# Side-chain swaps in a minibinder for a FeoC domain protein

The target was the transcriptional regulator HTH-type FeoC domain-containing protein from Alphaproteobacteria.

Target sequence: MLILELKKYIMEHPRVSLLEITKKFNLSGEQARNMLDHWVERGKLDRFKPTQICGGCKCVNDECLVLSMELYTWNKV

Starting binder: SIYYDLIKRAVDLNDPRVFEEVKRIVRRAVRGMSRADLERLLRIVERVGDDADAEGKGDDENIMFFMADLATIIYDQLAAN

Co-folded model of the target and the binder:
Amino acid sequence: MLILELKKYIMEHPRVSLLEITKKFNLSGEQARNMLDHWVERGKLDRFKPTQICGGCKCVNDECLVLSMELYTWNKV
Amino acid sequence: SIYYDLIKRAVDLNDPRVFEEVKRIVRRAVRGMSRADLERLLRIVERVGDDADAEGKGDDENIMFFMADLATIIYDQLAAN
């Protein structure tokens, strides 16, 4: 069952990105987020959306968009 | 095992009330289990998941989230022991 494999993968790979999950499991971003939202809403999974930290820089190209990837960490407590 | 039958029946019924009752039973049961018993229970959950996939039910959201919640209960207890 895919959602059980996804849980195991996230537990084994701290700070895994949404991009990595979609590639590993051959999911759309929407499909992956639907499963991840279940755990985030229940406080089991932490979602981080790192922003560019360069202070005053504006992200106007594809590289900055990639740096806005969502990262996930299983909440151990 | 009794847990396979309970979990499989909940999946077959696909009923939110049954899902919540089975989760309650499992939450209580894991507190008294050894690591070996918890690992066996996790394999039972995985087996029911494989059976659900074989029956064409593996992408039903209610079933997916029920099975994920069971796995979380077991993993949380393994981490606490």

All structures and outcomes were computed rather than measured, with each effect judged by comparing predicted interfaces.

## Variant 1

Binder threonine 72, in helix 4, was swapped to aspartate. The threonine had hydrogen-bonded to target Lys7 and rested against Lys44. The predicted grip was tighter, and this variant became the current lead. Asp72 formed a salt bridge with target Lys7 and a hydrogen bond to Trp39, while binder Asp69 paired with target Arg42. Negative charge plausibly suited this basic patch.

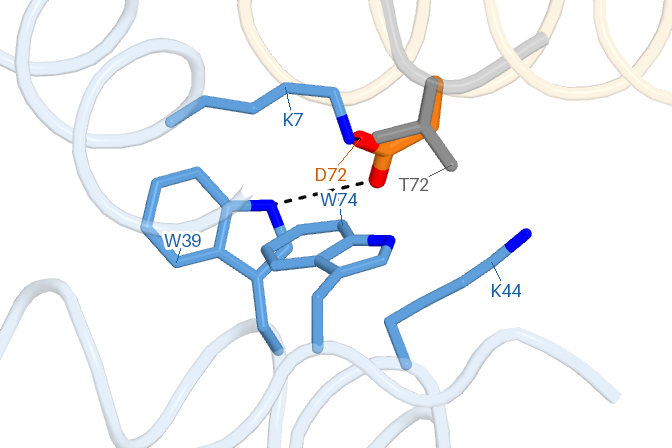
Threonine 72 (gray) to aspartate (orange), with target Lys7, Trp39, Lys44 and Trp74 in blue. These views use one predicted model apiece and draw its polar contacts as dashes; some don't hold up in repeat predictions, and the text doesn't count them.

## Variant 2

Binder tyrosine 75, which lay against target Lys7 and Met11 from helix 4, was changed to aspartate. Predicted binding showed a gain, and the swap was carried forward. Asp75 still touched Met11 and formed a salt bridge with Lys7, which also traded its packing against binder Ala71 for a backbone hydrogen bond. Charge pairing probably served the lysine better than an aromatic ring.

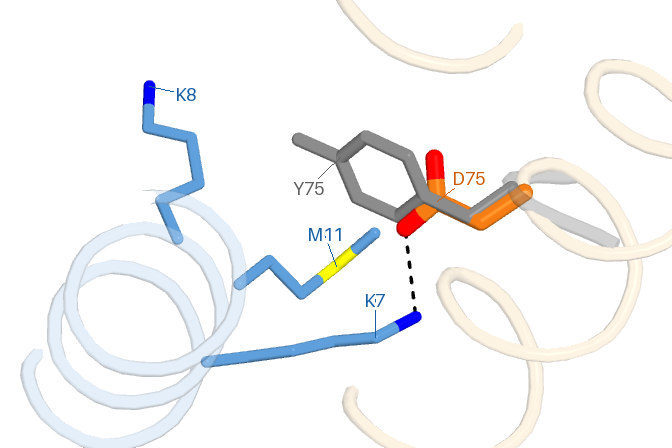
Tyrosine 75 to aspartate, with target Lys7, Lys8 and Met11.

## Variant 3

Binder aspartate 50, which grazed target Met1, became proline. The complex was predicted to form less readily than the current lead's. The marginal contact persisted, so the cost may have arisen within helix 3, where proline cannot donate a backbone hydrogen bond.

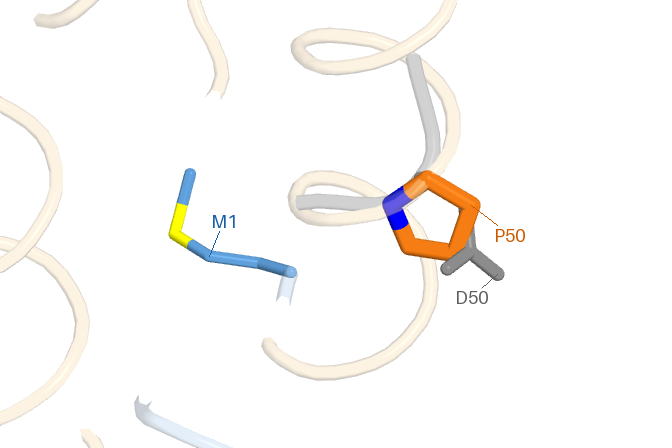
Aspartate 50 to proline, with target Met1.

## Variant 4

In binder helix 3, valine 45, just within reach of target Leu4, was swapped to tyrosine. In silico, this looked like a large downgrade. Tyr45 settled against Leu4 and binder Met64 reached target Met35, but binder Glu46 lost its salt bridge to target Lys8. Binder Ala68 and Ala71 also lost their links to target Trp39 and Lys7, respectively. The bulky ring may have shifted the binder's seating.

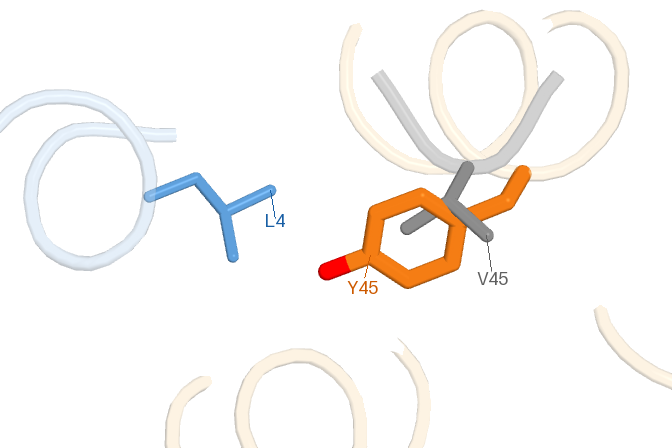
Valine 45 to tyrosine, with target Leu4.

## Variant 5

Helix 4 of the binder received two swaps: glutamate 61 to tyrosine and alanine 68 to methionine. Glu61 had hydrogen-bonded to target Asn34, and Ala68 had nestled against target Ile3 and Trp39. The modelled grip was far looser. Tyr61 only brushed target Gln31 and Asn34, Met68 added target His38, and binder Asp75 left target Met11. Either the lost hydrogen bond or crowding at position 68 could have been responsible.

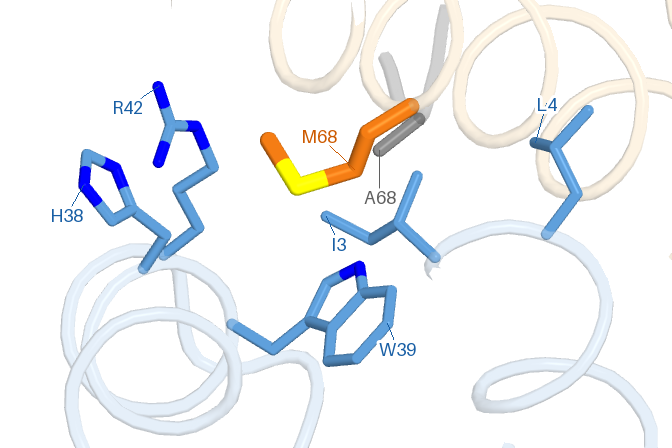
Alanine 68 to methionine, with target Ile3, Leu4, His38, Trp39 and Arg42.

## Variant 6

This variant changed binder aspartate 50 to glutamate and alanine 68 to isoleucine. The former had skimmed target Met1, and the latter had met target Ile3 and Trp39. Computed binding fell below the current lead's. Glu50 made no lasting contact, whereas Ile68 added target Leu4 and Lys7. Binder Ala71 lost its hydrogen bond and Asp75 its contact with target Met11, suggesting that the branched side chain displaced its neighbours.

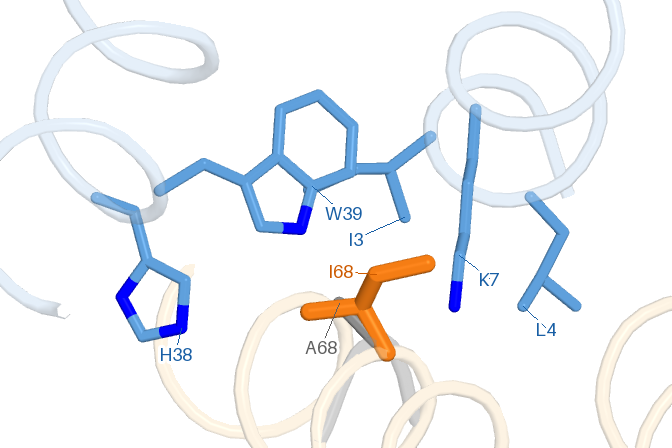
Alanine 68 to isoleucine, with target Ile3, Leu4, Lys7, His38 and Trp39.

## Variant 7

Binder aspartate 53 was swapped to lysine, and aspartate 75 to glutamate. From helix 3, Asp53 had touched target Met1 and hydrogen-bonded to its backbone, while Asp75 had engaged target Lys7 and Met11. The complex was expected to form far less readily. Glu75 preserved the old interactions, but Lys53 disengaged. Position 53 was thus the likelier cause, perhaps because lysine cannot accept a hydrogen bond and is repelled by the target's amino terminus.

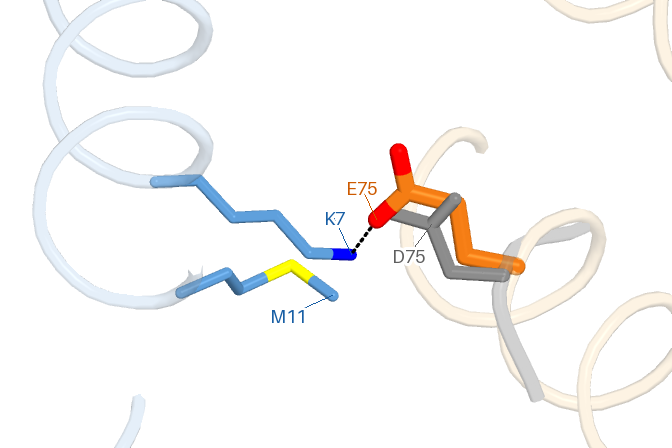
Aspartate 75 to glutamate, with target Lys7 and Met11.

## Variant 8

Binder glycine 49, in helix 3 at the fringe of target Met1, became valine, and alanine 71, whose backbone hydrogen-bonded to target Lys7, became serine. The prediction was a large downgrade. Val49 met target Leu4 and Ser71 hydrogen-bonded to Lys7, but the salt bridge to target Lys8 and packing against Trp39 and Met11 disappeared. Added bulk may have prevented close approach, although neither swap was tested alone.

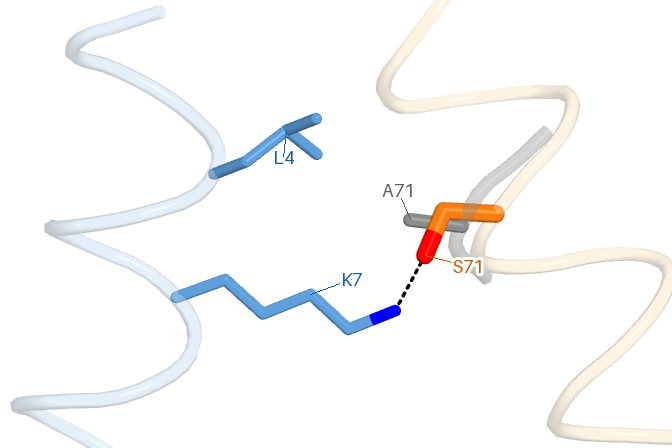
Alanine 71 to serine, with target Leu4 and Lys7.

## Variant 9

Binder alanine 54, a helix 3 residue without a stable target partner, was swapped to arginine. The predicted grip was neither tighter nor looser, and the current lead stood. Arg54 also found no partner, which probably explained the tolerance.

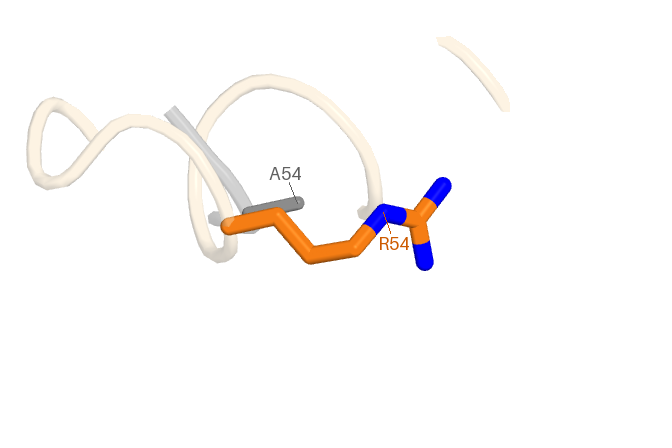
Alanine 54 to arginine, with no target residue near enough to draw.

## Variant 10

Binder valine 45 to tyrosine was paired with glycine 58 to valine, in a loop. The original residues had lightly touched target Leu4 and Met1, respectively. Modelled binding showed a large loss. Both replacements made fuller contact with those partners, but binder Glu46 lost target Lys8, binder Asp53 lost Met1, and binder Lys23 approached the like-charged target Arg42. Tyr45 had been very costly alone, so the contribution of Val58 remained unclear.

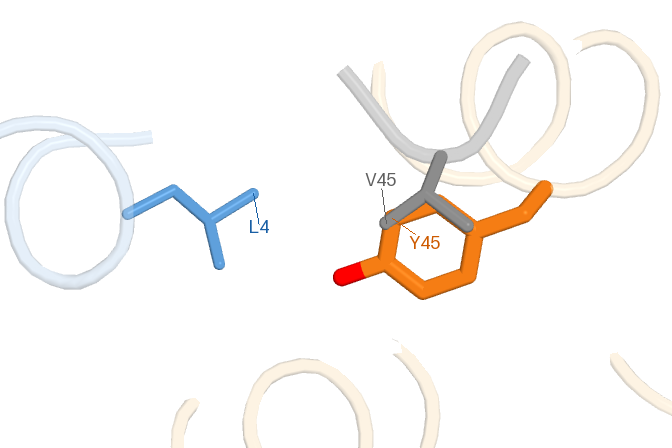
Valine 45 to tyrosine in the double swap, with target Leu4.

## Variant 11

Binder lysine 57, a loop residue with no persistent target contact, became leucine. The complex was predicted to form about as readily, and the swap was not kept. Leu57 likewise stayed unengaged, suggesting that charge mattered little here.

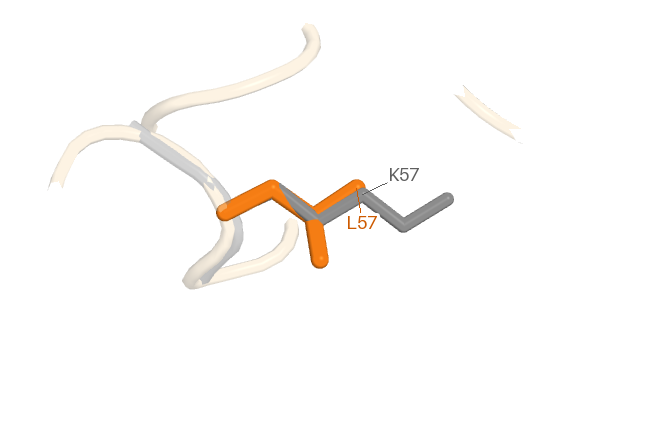
Lysine 57 to leucine, with no target residue in drawing range.

## Variant 12

In binder helix 3, alanine 52, which grazed target Met1, was changed to tyrosine. In silico, this looked like a wash, leaving the current lead in place. Tyr52 lay more fully against Met1, but extra packing there apparently added little.

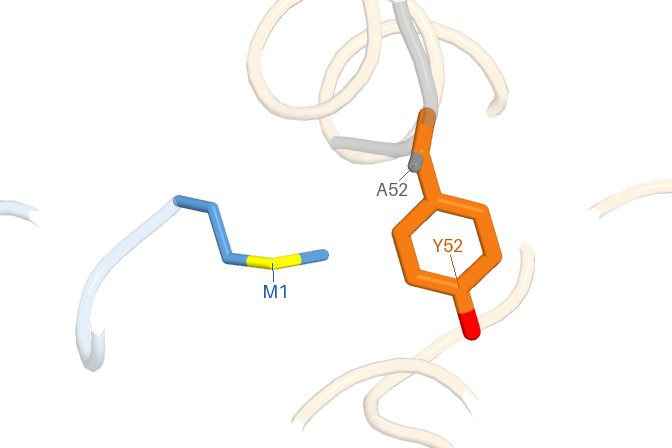
Alanine 52 to tyrosine, with target Met1.

## Variant 13

Binder leucine 13 in helix 1 and arginine 17 in helix 2 were both swapped to glutamine. Neither had consistently touched the target. The computed grip was tighter, making this variant the current lead. Neither glutamine engaged the target, although binder Met64 gained contact with target Met35. The contacts offered no direct explanation for the improvement.

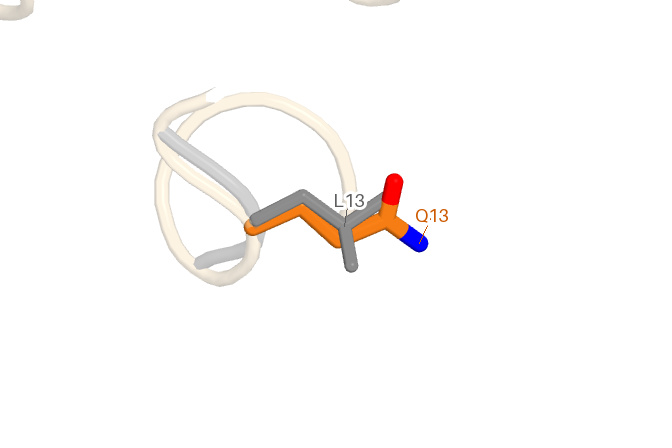
Leucine 13 to glutamine, with no target residue close enough to show.

## Variant 14

Binder methionine 64, which rested on target Ile3 and Met35 from helix 4, became phenylalanine. Predicted binding was about level with the current lead, which was retained. Phe64 kept those partners and added target Met1, while binder Phe65 reached Met35 and binder Asp75 leaned on target Lys7. Binder Ala68 lost target Trp39, however, so the changes may have cancelled.

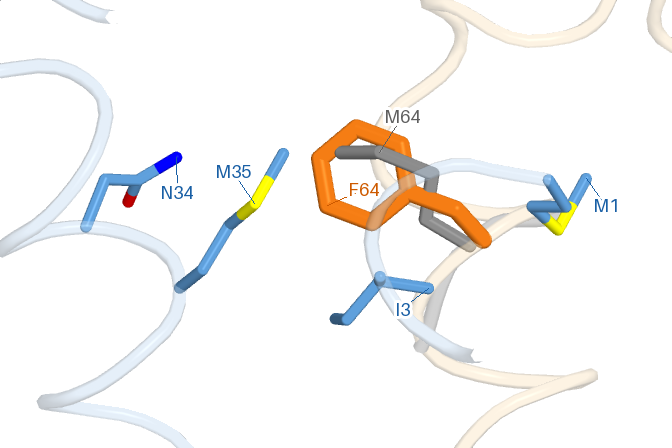
Methionine 64 to phenylalanine, with target Met1, Ile3, Asn34 and Met35.

## Variant 15

This variant combined binder glycine 49 to valine with phenylalanine 65 to arginine. Gly49 had skimmed target Met1, and Phe65, in helix 4, had lain against target Ile3 and His38. The complex was expected to form far less readily. The binder could not be placed reliably, so no new contacts could be assigned. Crowding at position 49 and charge at a nonpolar contact were both plausible causes.

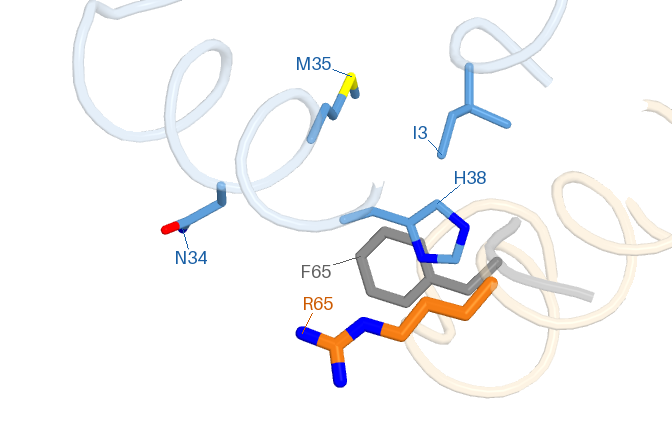
Phenylalanine 65 to arginine, with target Ile3, Asn34, Met35 and His38.

## Variant 16

Two binder positions were reverted: glutamine 17 to arginine and aspartate 72 to threonine. Gln17 had lacked a partner, whereas Asp72 had bonded to target Lys7 and Trp39. Computationally, this was a wash, and the current lead stood. Arg17 stayed unengaged, Thr72 rested on target Lys44, and the salt bridge to target Arg42 vanished. The contacts did not explain the parity, though binder Asp75, now paired with Lys7, may have made Asp72 less important.

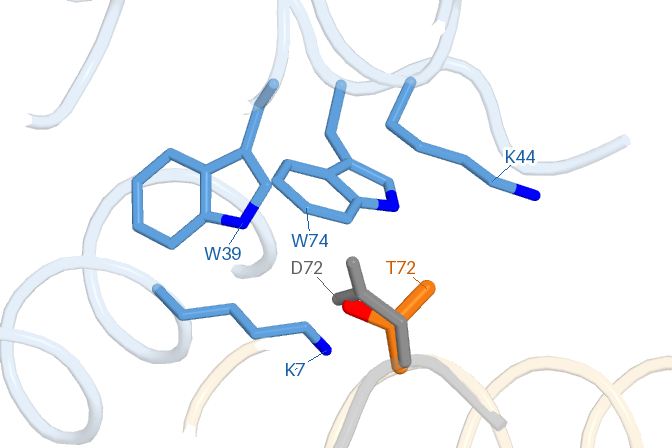
Aspartate 72 to threonine, with target Lys7, Trp39, Lys44 and Trp74.

## Variant 17

Binder valine 45 was swapped to serine, and aspartate 53 to methionine. Val45 had brushed target Leu4, and Asp53 had hydrogen-bonded to the backbone of target Met1. The predicted grip was far looser. Ser45 still brushed Leu4, while Met53 touched Met1 without the hydrogen bond. Binder Met64 and Asp72 lost target Met35 and Trp39, respectively. As in variant 7, removing Asp53 was a likely but unisolated cause.

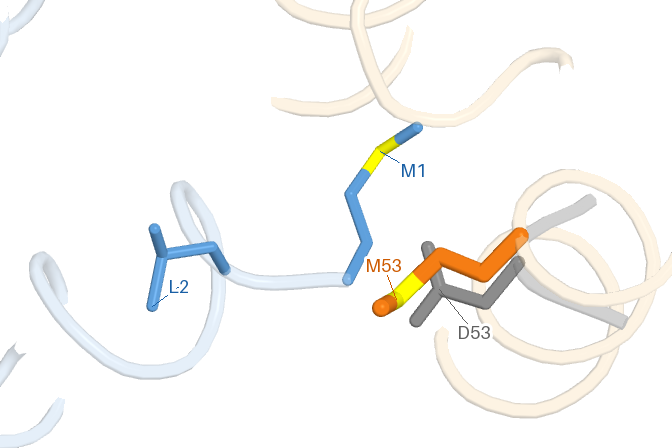
Aspartate 53 to methionine, with target Met1 and Leu2.

## Variant 18

Binder alanine 68, seated against target Ile3 and Trp39, became serine. Modelled binding showed a loss relative to the current lead. Ser68 kept Ile3 and hydrogen-bonded to Trp39, but binder Asp72 lost its own bond to that tryptophan, and binder Met64 left target Met35. Together with the bulkier replacements, this suggested a site suited to a small, nonpolar side chain.

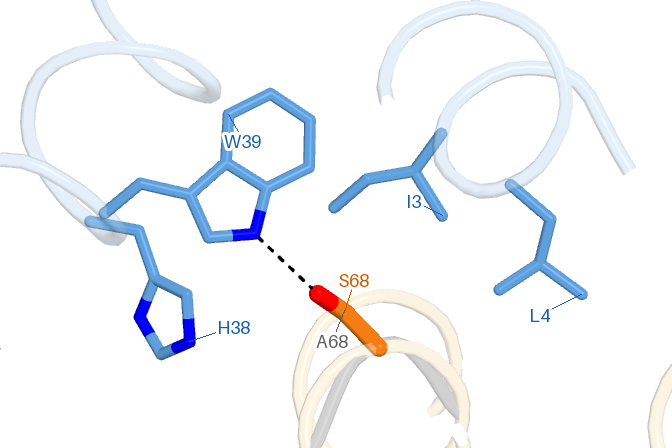
Alanine 68 to serine, with target Ile3, Leu4, His38 and Trp39.

## Final design and target preferences

Variant 13 was the best overall and was predicted to bind far better than the starting design. It carried leucine 13 to glutamine, arginine 17 to glutamine, threonine 72 to aspartate and tyrosine 75 to aspartate.

Final binder: SIYYDLIKRAVDQNDPQVFEEVKRIVRRAVRGMSRADLERLLRIVERVGDDADAEGKGDDENIMFFMADLADIIDDQLAAN

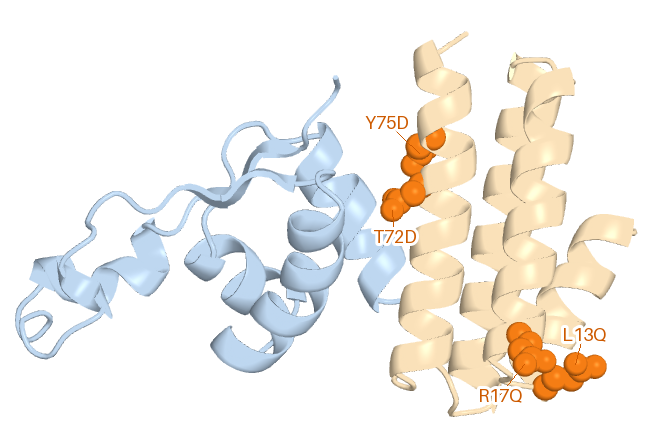
The final complex, with the target pale blue, the binder pale orange and the changed side chains as orange spheres.

The predictions favored an acidic face on binder helix 4, with Asp69 meeting target His38 and Arg42, Asp72 and Asp75 meeting target Lys7, and Asp76 meeting target Lys44. Of these, Asp72 appeared replaceable in the final design. Alongside them, nonpolar binder Met64, Phe65 and Ala68 covered target Ile3, and binder Met67 covered target Met1. Position 64 tolerated an aromatic ring, whereas position 68 fared best as alanine. The best design also kept acidic binder residues at 46, 53 and 61, facing target Lys8, the Met1 backbone and Asn34, respectively.

The predictions disfavored tyrosine at binder position 45, proline at 50 and serine at 68. Paired swaps also argued, less conclusively, against enlarging Gly49 or Ala68 and against replacing Asp53, Glu61 or Phe65. Overall, they favored matching the target's positive charges and keeping closely fitted positions small over adding bulk for extra contact.